User: The target is DnaJ homolog subfamily C GRV2-like isoform X1 from Sesamum indicum: MVADSSGLLILLQLLHSSPSCREGALHVLYALASTPELAWAAAKHGGLVFILEVLLPIQEEIPLQQRAAAASLLGKLVGQTMHGPRVAISLARFLPDFLVSVIRDGPGEAVVIALEQTTKLLN

The starting nanobody, numbered sequentially along its chain, is: QVQLQESGGGLVQAGGSLRLSCAVSGIPFFVLRLYWYRQAPGKQRELVAIIKYNGSAKYADSAKGRFTISRDNTKNTVYLQMDNLKPEDTAVYYCNARMFSTEYWGQGTQVTVSS

Folding the sequences together gives this model.
């Protein structure tokens, strides 16, 4: 069930439901992030966009703790042994649009720090 | 490259219905927030409806109860079902897609409602 690519994308979408649902989704996603199936879904289908959306400064209602958890999740996916490089390539594809969005909306210090950490992981 | 192509506009009598479609290519459709806007002659472009990734929708007051936005992720298409059309709904209708803060626009489709 959770290994299914479609089910994993739905789980990623839950990051953008209620605050309590987002907290639960972050916990489950982090536990699954060592698996190749989640890394594949994030890399292959653009699923990491849902994680990046949590980091945007326009998402003012998202607590800094959940933003930090999303950044940690992203780092764990980039480091996944089988598909981490594919996640990194996918991240590089979306990063320019993400960074333009961060600059346009004016970054919070925590979001800027998270972006710098994400960029370092690609190097 | 990202492309948005609207269709389904036309001439319809007051009280009638139309369904607008917007096909999206060049970007993963599943991750998009999708919007319909309209612009009547001599007026500012106004938001009509929003649909999020999960199908949650919001409507402008002028559209509530008459228009329904929906999305089909298997066809990479967003729809606007317009019922009980009125002459004041006459406008060019635009599809808009957003990823992060980046916006993509279609060229528009004309809707004309005659009395």
């Amino acid at each position: 069930m959770v290994a299914d690519s479609s089910g994993l994308l739905i789980l990623l979408q839950l990051l953008h439901s209620s605050p309590s649902c987002r907290e639960g989704a972050l916990h489950v996603l982090y536990a699954l992030a060592s698996t190749p199936e989640l890394a594949w879904a994030a890399a292959k289908h653009g699923g990491l966009v849902f994680i990046l959306e949590v980091l945007l400064p326009i998402q003012e209602e998202i607590p800094l703790q959940q933003r930090a958890a999303a950044a940690s999740l992203l780092g764990k996916l980039v480091g996944q042994t089988m598909h981490g490089p594919r996640v990194a390539i996918s991240l590089a594809r979306f990063l320019p649009d993400f960074l333009v969005s961060v600059i346009r909306d004016g970054p919070g210090e925590a979001v800027v720090i998270a972006l710098e950490q994400t960029t370092k992981l690609l190097n | 490259q990202v492309q948005l192509q609207e269709s389904g506009g036309g001439l319809v009598q007051a009280g009638g219905s139309l369904r607008l479609s917007c096909a999206v290519s060049g970007i993963p459709f599943f991750v998009l927030r999708l919007y319909w806007y309209r612009q009547a002659p001599g007026k500012q472009r106004e938001l009509v409806a929003i649909i999020k990734y999960n199908g949650s929708a919001k409507y402008a007051d002028s559209a509530k109860g008459r228009f329904t936005i929906s999305r089909d992720n298997t066809k990479n298409t967003v729809y606007l079902q317009m019922d009980n059309l009125k002459p004041e709904d006459t406008a060019v209708y635009y599809c808009n897609a957003r990823m992060f803060s980046t916006e993509y626009w279609g060229q528009g489709t004309q809707v004309t409602v005659s009395s």

Model: All structures and outcomes here come from computation, not from laboratory measurement.

User: The first candidate is F100→L in the binder's CDR3. F100 nestles among target V49, L52, E53, L56, F94, D97 and F98. What happens?

Model: Predicted affinity falls, and the model finds no reliable pose. Leucine is probably too small to cover this broad, mostly hydrophobic patch as the ring does.

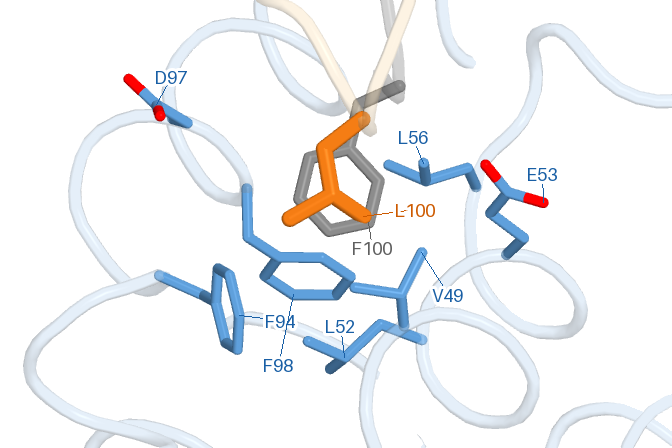
F100→L near target L52, F94 and F98, with the old side chain gray, the new one orange and target residues blue. Each close-up shows one of several predicted models, with close polar atoms joined by dashes; the text goes by what most predictions agree on, which may be fewer bonds.

User: What about S101→T next door? The binder's serine hydrogen-bonds to target S101, R104 and D105.

Model: Predicted binding is essentially unchanged, so the starting design remains the incumbent. Threonine bonds to the same three residues, presumably because it keeps the hydroxyl.

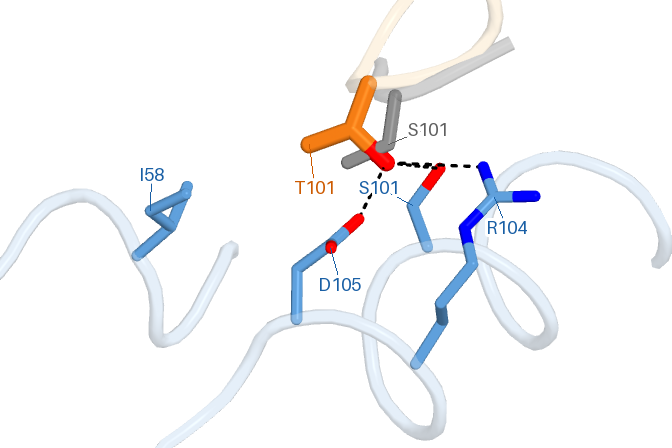
S101→T beside target S101, R104 and D105.

User: In CDR1, binder F30 rests against target L9 and F50. How does F30→L fare?

Model: It is a better predicted binder and becomes the incumbent. L30 only grazes target L9, Q13 and F50, while binder Y104 gains a hydrogen bond to target D97. The smaller side chain may let the nanobody settle differently, though the local contacts don't explain the gain.

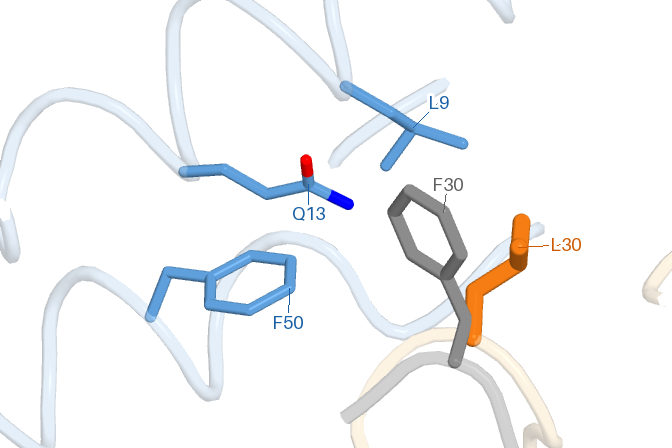
F30→L with target L9, Q13 and F50.

User: Next is Y53→L in CDR2. In the incumbent, the tyrosine lies against target Q13 and F50.

Model: Predicted affinity rises, and this swap is kept too. L53 touches target H16, F50 and E53. Binder N54 gains a hydrogen bond to the target's H16 backbone, and the binder's F100 backbone gains one to E53, although the Y104 bond goes. Leucine seems to fit between these helical residues while letting its neighbor reach the surface.

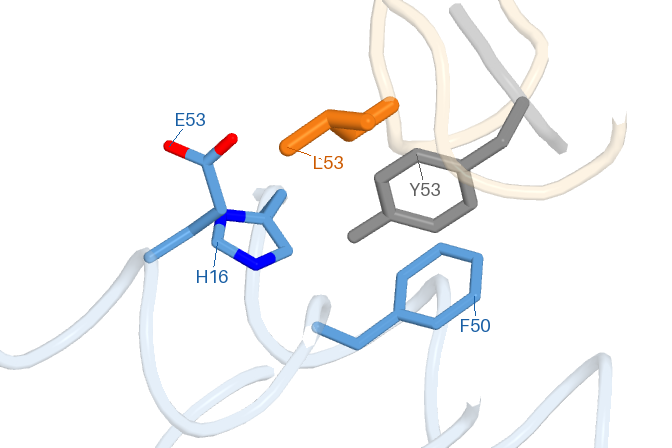
Y53→L near target H16, F50 and E53, with the old binder laid onto the new pose.

User: And S101→A? The binder's serine now bonds to target S101 through its backbone, and also to D105.

Model: Predicted binding is much weaker, with no dependable placement of the nanobody. Alanine lacks the hydroxyl that serine and threonine share, so this particular pose may rely on the bond to D105.

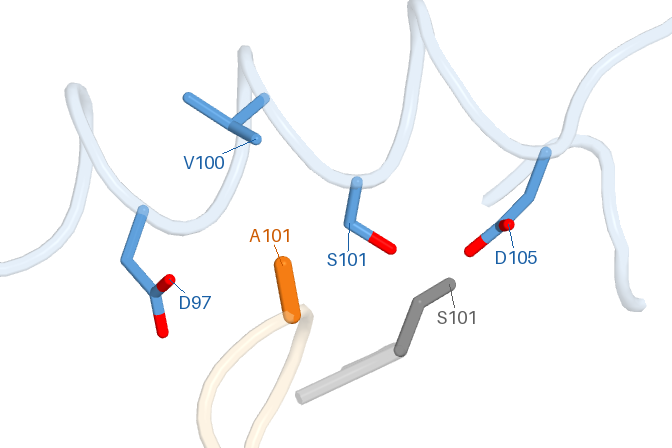
S101→A with target D97, V100, S101 and D105.

User: Binder N54 leans on target H16 and hydrogen-bonds to its backbone and to S17. What does N54→G do?

Model: It makes a poorer predicted binder. Glycine hardly reaches H16, and the pose moves. Binder K52 bonds to the target's I58 backbone and binder K58 pairs with E60, but the P28 contact with target F94 and the backbone bonds from binder F100 and S101 disappear. Binder R98 also ends up near the target's like-charged R104. The new contacts apparently fail to offset these costs.

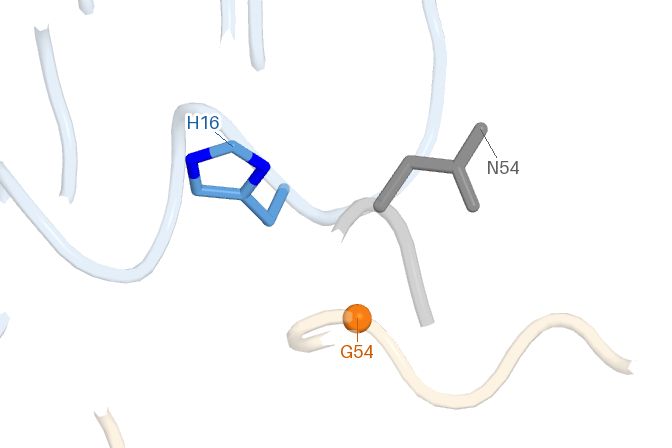
N54→G beside target H16, with the old binder laid onto the new pose.

User: How about V31→F in CDR1, where the valine sits against target G46, V49 and F50?

Model: Predicted affinity falls sharply, and no trustworthy pose emerges. The ring may be too bulky for the space available in the incumbent's arrangement.

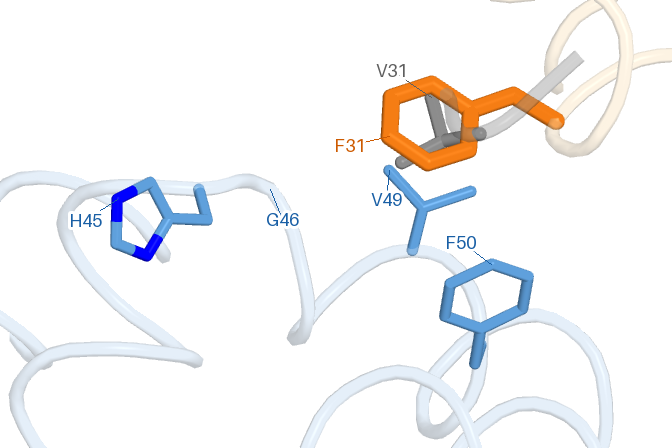
V31→F near target G46, V49 and F50.

User: Consider P28→V/R33→I/L53→A/T102→P. Binder P28 touches target F94, R33 forms a salt bridge with E53, L53 meets H16, F50 and E53, and T102 brushes target S101.

Model: This is a far poorer predicted binder, which the model cannot place with confidence. Losing the charge pair and trimming the leucine are both plausible costs, but no single swap can be blamed.

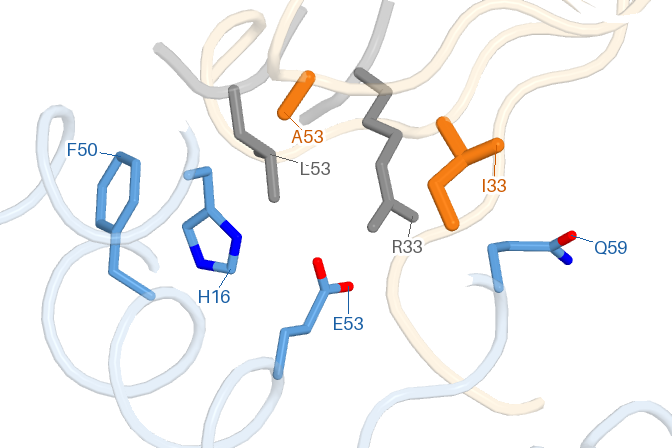
L53→A and R33→I with target H16, F50, E53 and Q59.

User: What if the only swap is L53→D, replacing the leucine that contacts target H16, F50 and E53?

Model: Predicted binding is much weaker. D53 still touches F50 and makes a backbone bond to target Q13, but binder N54 loses its hold on H16 and the F100 backbone bond goes. A carboxylate probably sits badly beside nonpolar F50 and acidic E53.

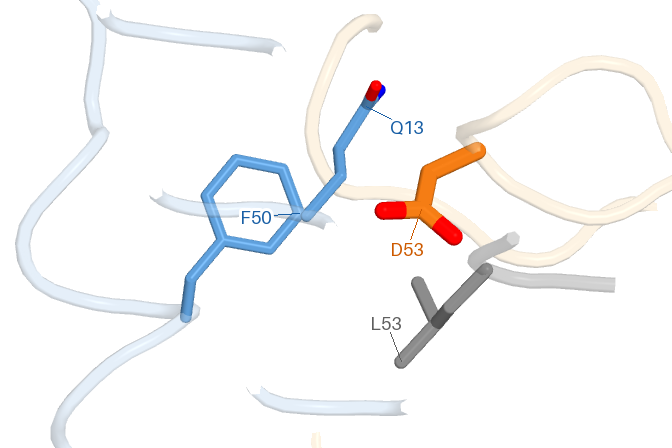
L53→D near target Q13 and F50, with the old binder laid onto the new pose.

User: And R33→K, at the binder's salt bridge with target E53?

Model: Predicted affinity holds about steady, and the incumbent stays. Lysine forms the same bridge, suggesting that either long, positive side chain serves here.

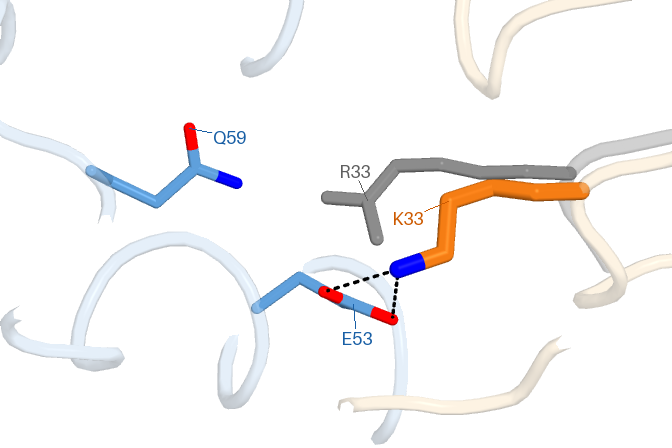
R33→K with target E53 and Q59.

User: L53→V puts another hydrophobic residue where leucine meets target H16, F50 and E53. How does it compare?

Model: Predicted affinity falls a long way. V53 touches target Q13 and F50 instead, and binder N54 no longer rests against H16. Being hydrophobic seems insufficient: valine is shorter and branches closer to the backbone, so it likely cannot span the same space.

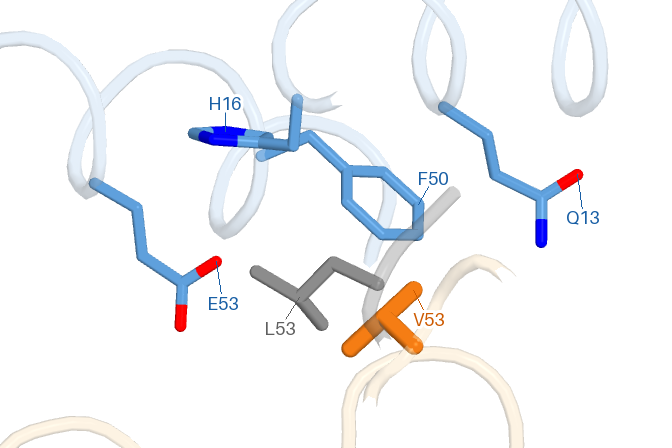
L53→V among target Q13, H16, F50 and E53.

User: Now take L53→F/N54→D/F100→N/T102→I. Binder L53 and N54 share target H16, F100 covers the patch around L52 and F98, and T102 skims target S101.

Model: The candidate is a much poorer predicted binder. F53 meets target Q13 and F50, D54 has no lasting contact, and I102 touches D97. N100 makes hydrogen bonds with E53, L56 and Q59 but leaves V49, L52 and F94. Giving up that hydrophobic coverage may be costly, though the swaps cannot be separated.

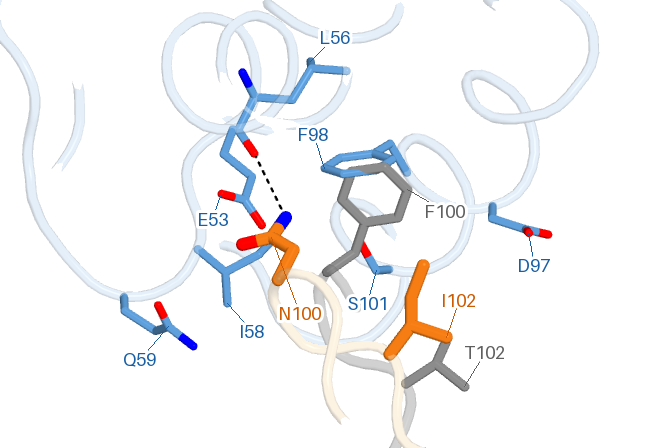
F100→N and T102→I with target E53, L56, Q59, D97 and F98.

User: What of P28→V/R33→A/F100→W/S101→Q? In order, the old residues supply the contact with target F94, the E53 salt bridge, the ring in the hydrophobic patch, and bonds to target S101 and D105.

Model: Predicted binding is far weaker, and the pose is too uncertain to read. With several anchors altered at once, this says little about tryptophan itself.

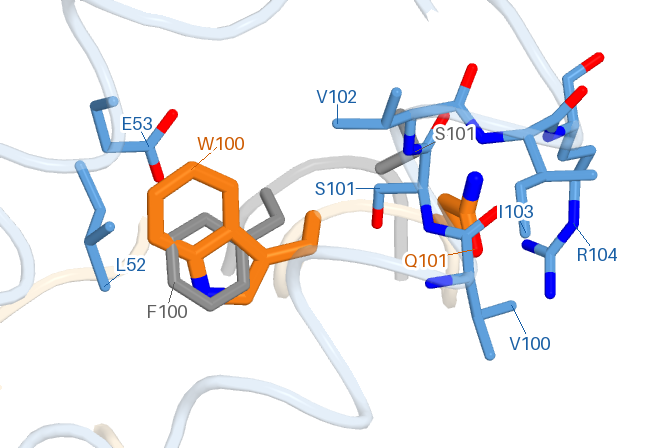
F100→W and S101→Q near target L52, E53, S101 and R104, with the variant laid onto the earlier design's pose.

User: L53→N offers an uncharged side chain of similar size to the leucine lying against target H16, F50 and E53. What follows?

Model: A large fall in predicted affinity. N53 hydrogen-bonds to target E53 and, through its backbone, to Q13. It keeps F50 but leaves H16, and binder F100 loses both its backbone bond and its contact with F94. Polar bonds appear to be a poor substitute for leucine's nonpolar fit.

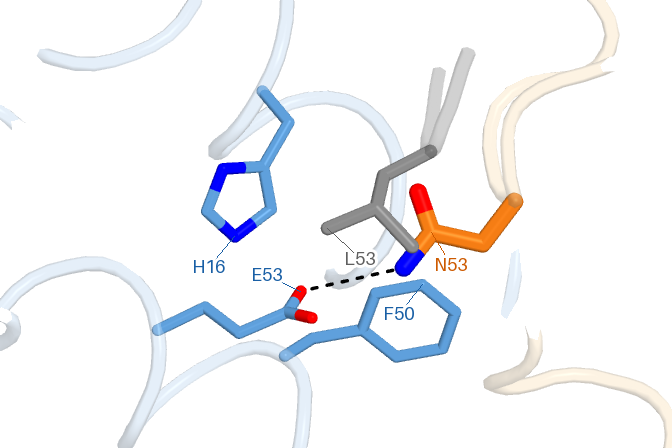
L53→N beside target H16, F50 and E53.

User: Next comes P28→N/V31→F/N54→G/S101→A. Binder P28 touches target F94, V31 meets G46, V49 and F50, N54 bonds to H16 and S17, and S101 bonds to target S101 and D105.

Model: Predicted binding is stronger, making this the incumbent, even though three of these swaps each lowered predicted affinity alone. The pose shifts. N28 has no stable contact and G54 scarcely meets H16, while F31 takes over the valine's partners. A101 lies against target D97, V100 and S101, with a backbone bond to D97. Binder R33, I50 and K52 all gain contact with target I58, although the F100 backbone bond is lost. The swaps seem to suit the shifted pose collectively, and none can take the credit.

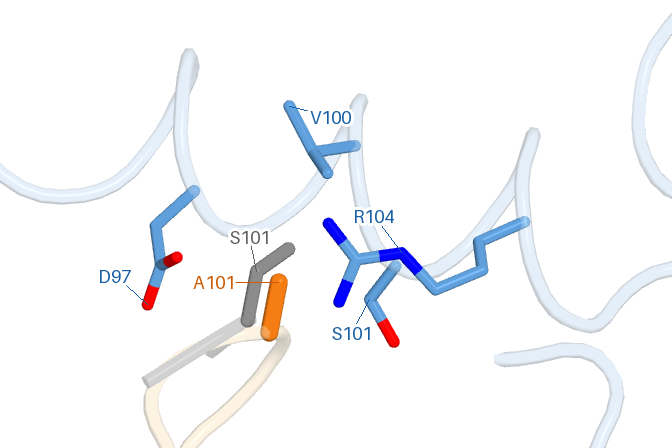
S101→A with target D97, V100, S101 and R104, with the old binder laid onto the new pose.

User: Binder F29 in CDR1 makes no consistent contact with the target. What does F29→L do?

Model: Predicted affinity falls. L29 makes no steady contact either, yet binder I50 and K52 lose target I58. The ring may support the binder's loop shape, but direct contacts give no explanation.

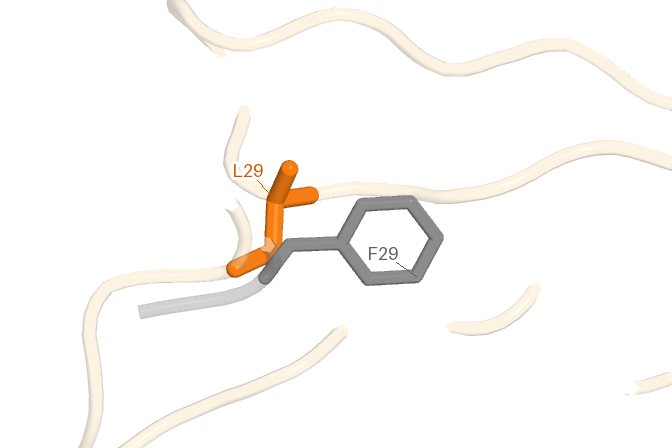
F29→L, with no target residue close enough to be drawn.

User: And L30→I/F31→V/L53→P/F100→L? Binder L30, F31 and L53 all touch target F50, while F100 covers V49, L52, L56, F94, D97 and F98.

Model: It is a poorer predicted binder than the incumbent. I30 moves to target Q13, P53 keeps only H16, and V31 meets V49, F50 and E53. L100 gains E53 but gives up V49 and L56, and binder I50 loses I58. Thinner hydrophobic coverage is a plausible cause, with each swap's share unknown.

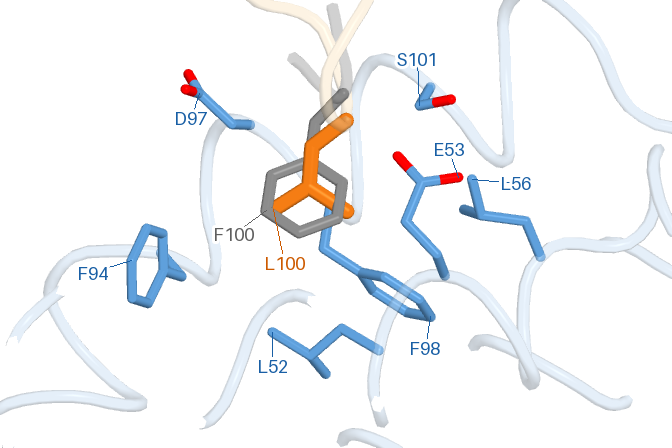
F100→L among target L52, E53, L56, F94, D97 and F98.

User: Which design is best overall?

Model: The one carrying P28→N/F30→L/V31→F/Y53→L/N54→G/S101→A. Its predicted binding is far stronger than the starting design's, with moderate confidence in the modelled interface. Its sequence is: QVQLQESGGGLVQAGGSLRLSCAVSGINFLFLRLYWYRQAPGKQRELVAIIKLGGSAKYADSAKGRFTISRDNTKNTVYLQMDNLKPEDTAVYYCNARMFATEYWGQGTQVTVSS

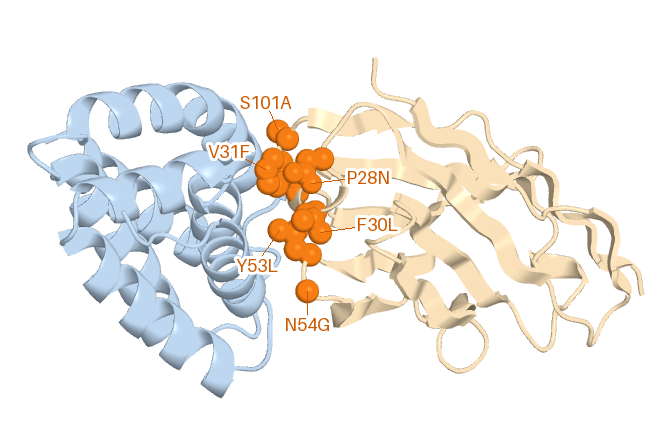
The whole final complex, with the target pale blue, the binder pale orange and side chains that differ from the start as orange spheres.

User: What does this target want from a binder?

Model: The predictions favor nonpolar coverage of its helices: phenylalanine at binder position 100 against target V49, L52, L56, F94 and F98, and leucines at 30 and 53 around target F50. Around that core, they favor a positive side chain at binder 33 to pair with target E53. In the final pose, binder I50 and K52 hold target I58, binder K52 and K58 pair with E61 and E60, and binder A101 and T102 bond to D97.

They disfavor shrinking binder F100 or F29 to leucine, and putting a shorter or polar side chain at 53. Binder F31, G54 and A101 are favored only as a group with N28, so avoid introducing them singly into the earlier pose.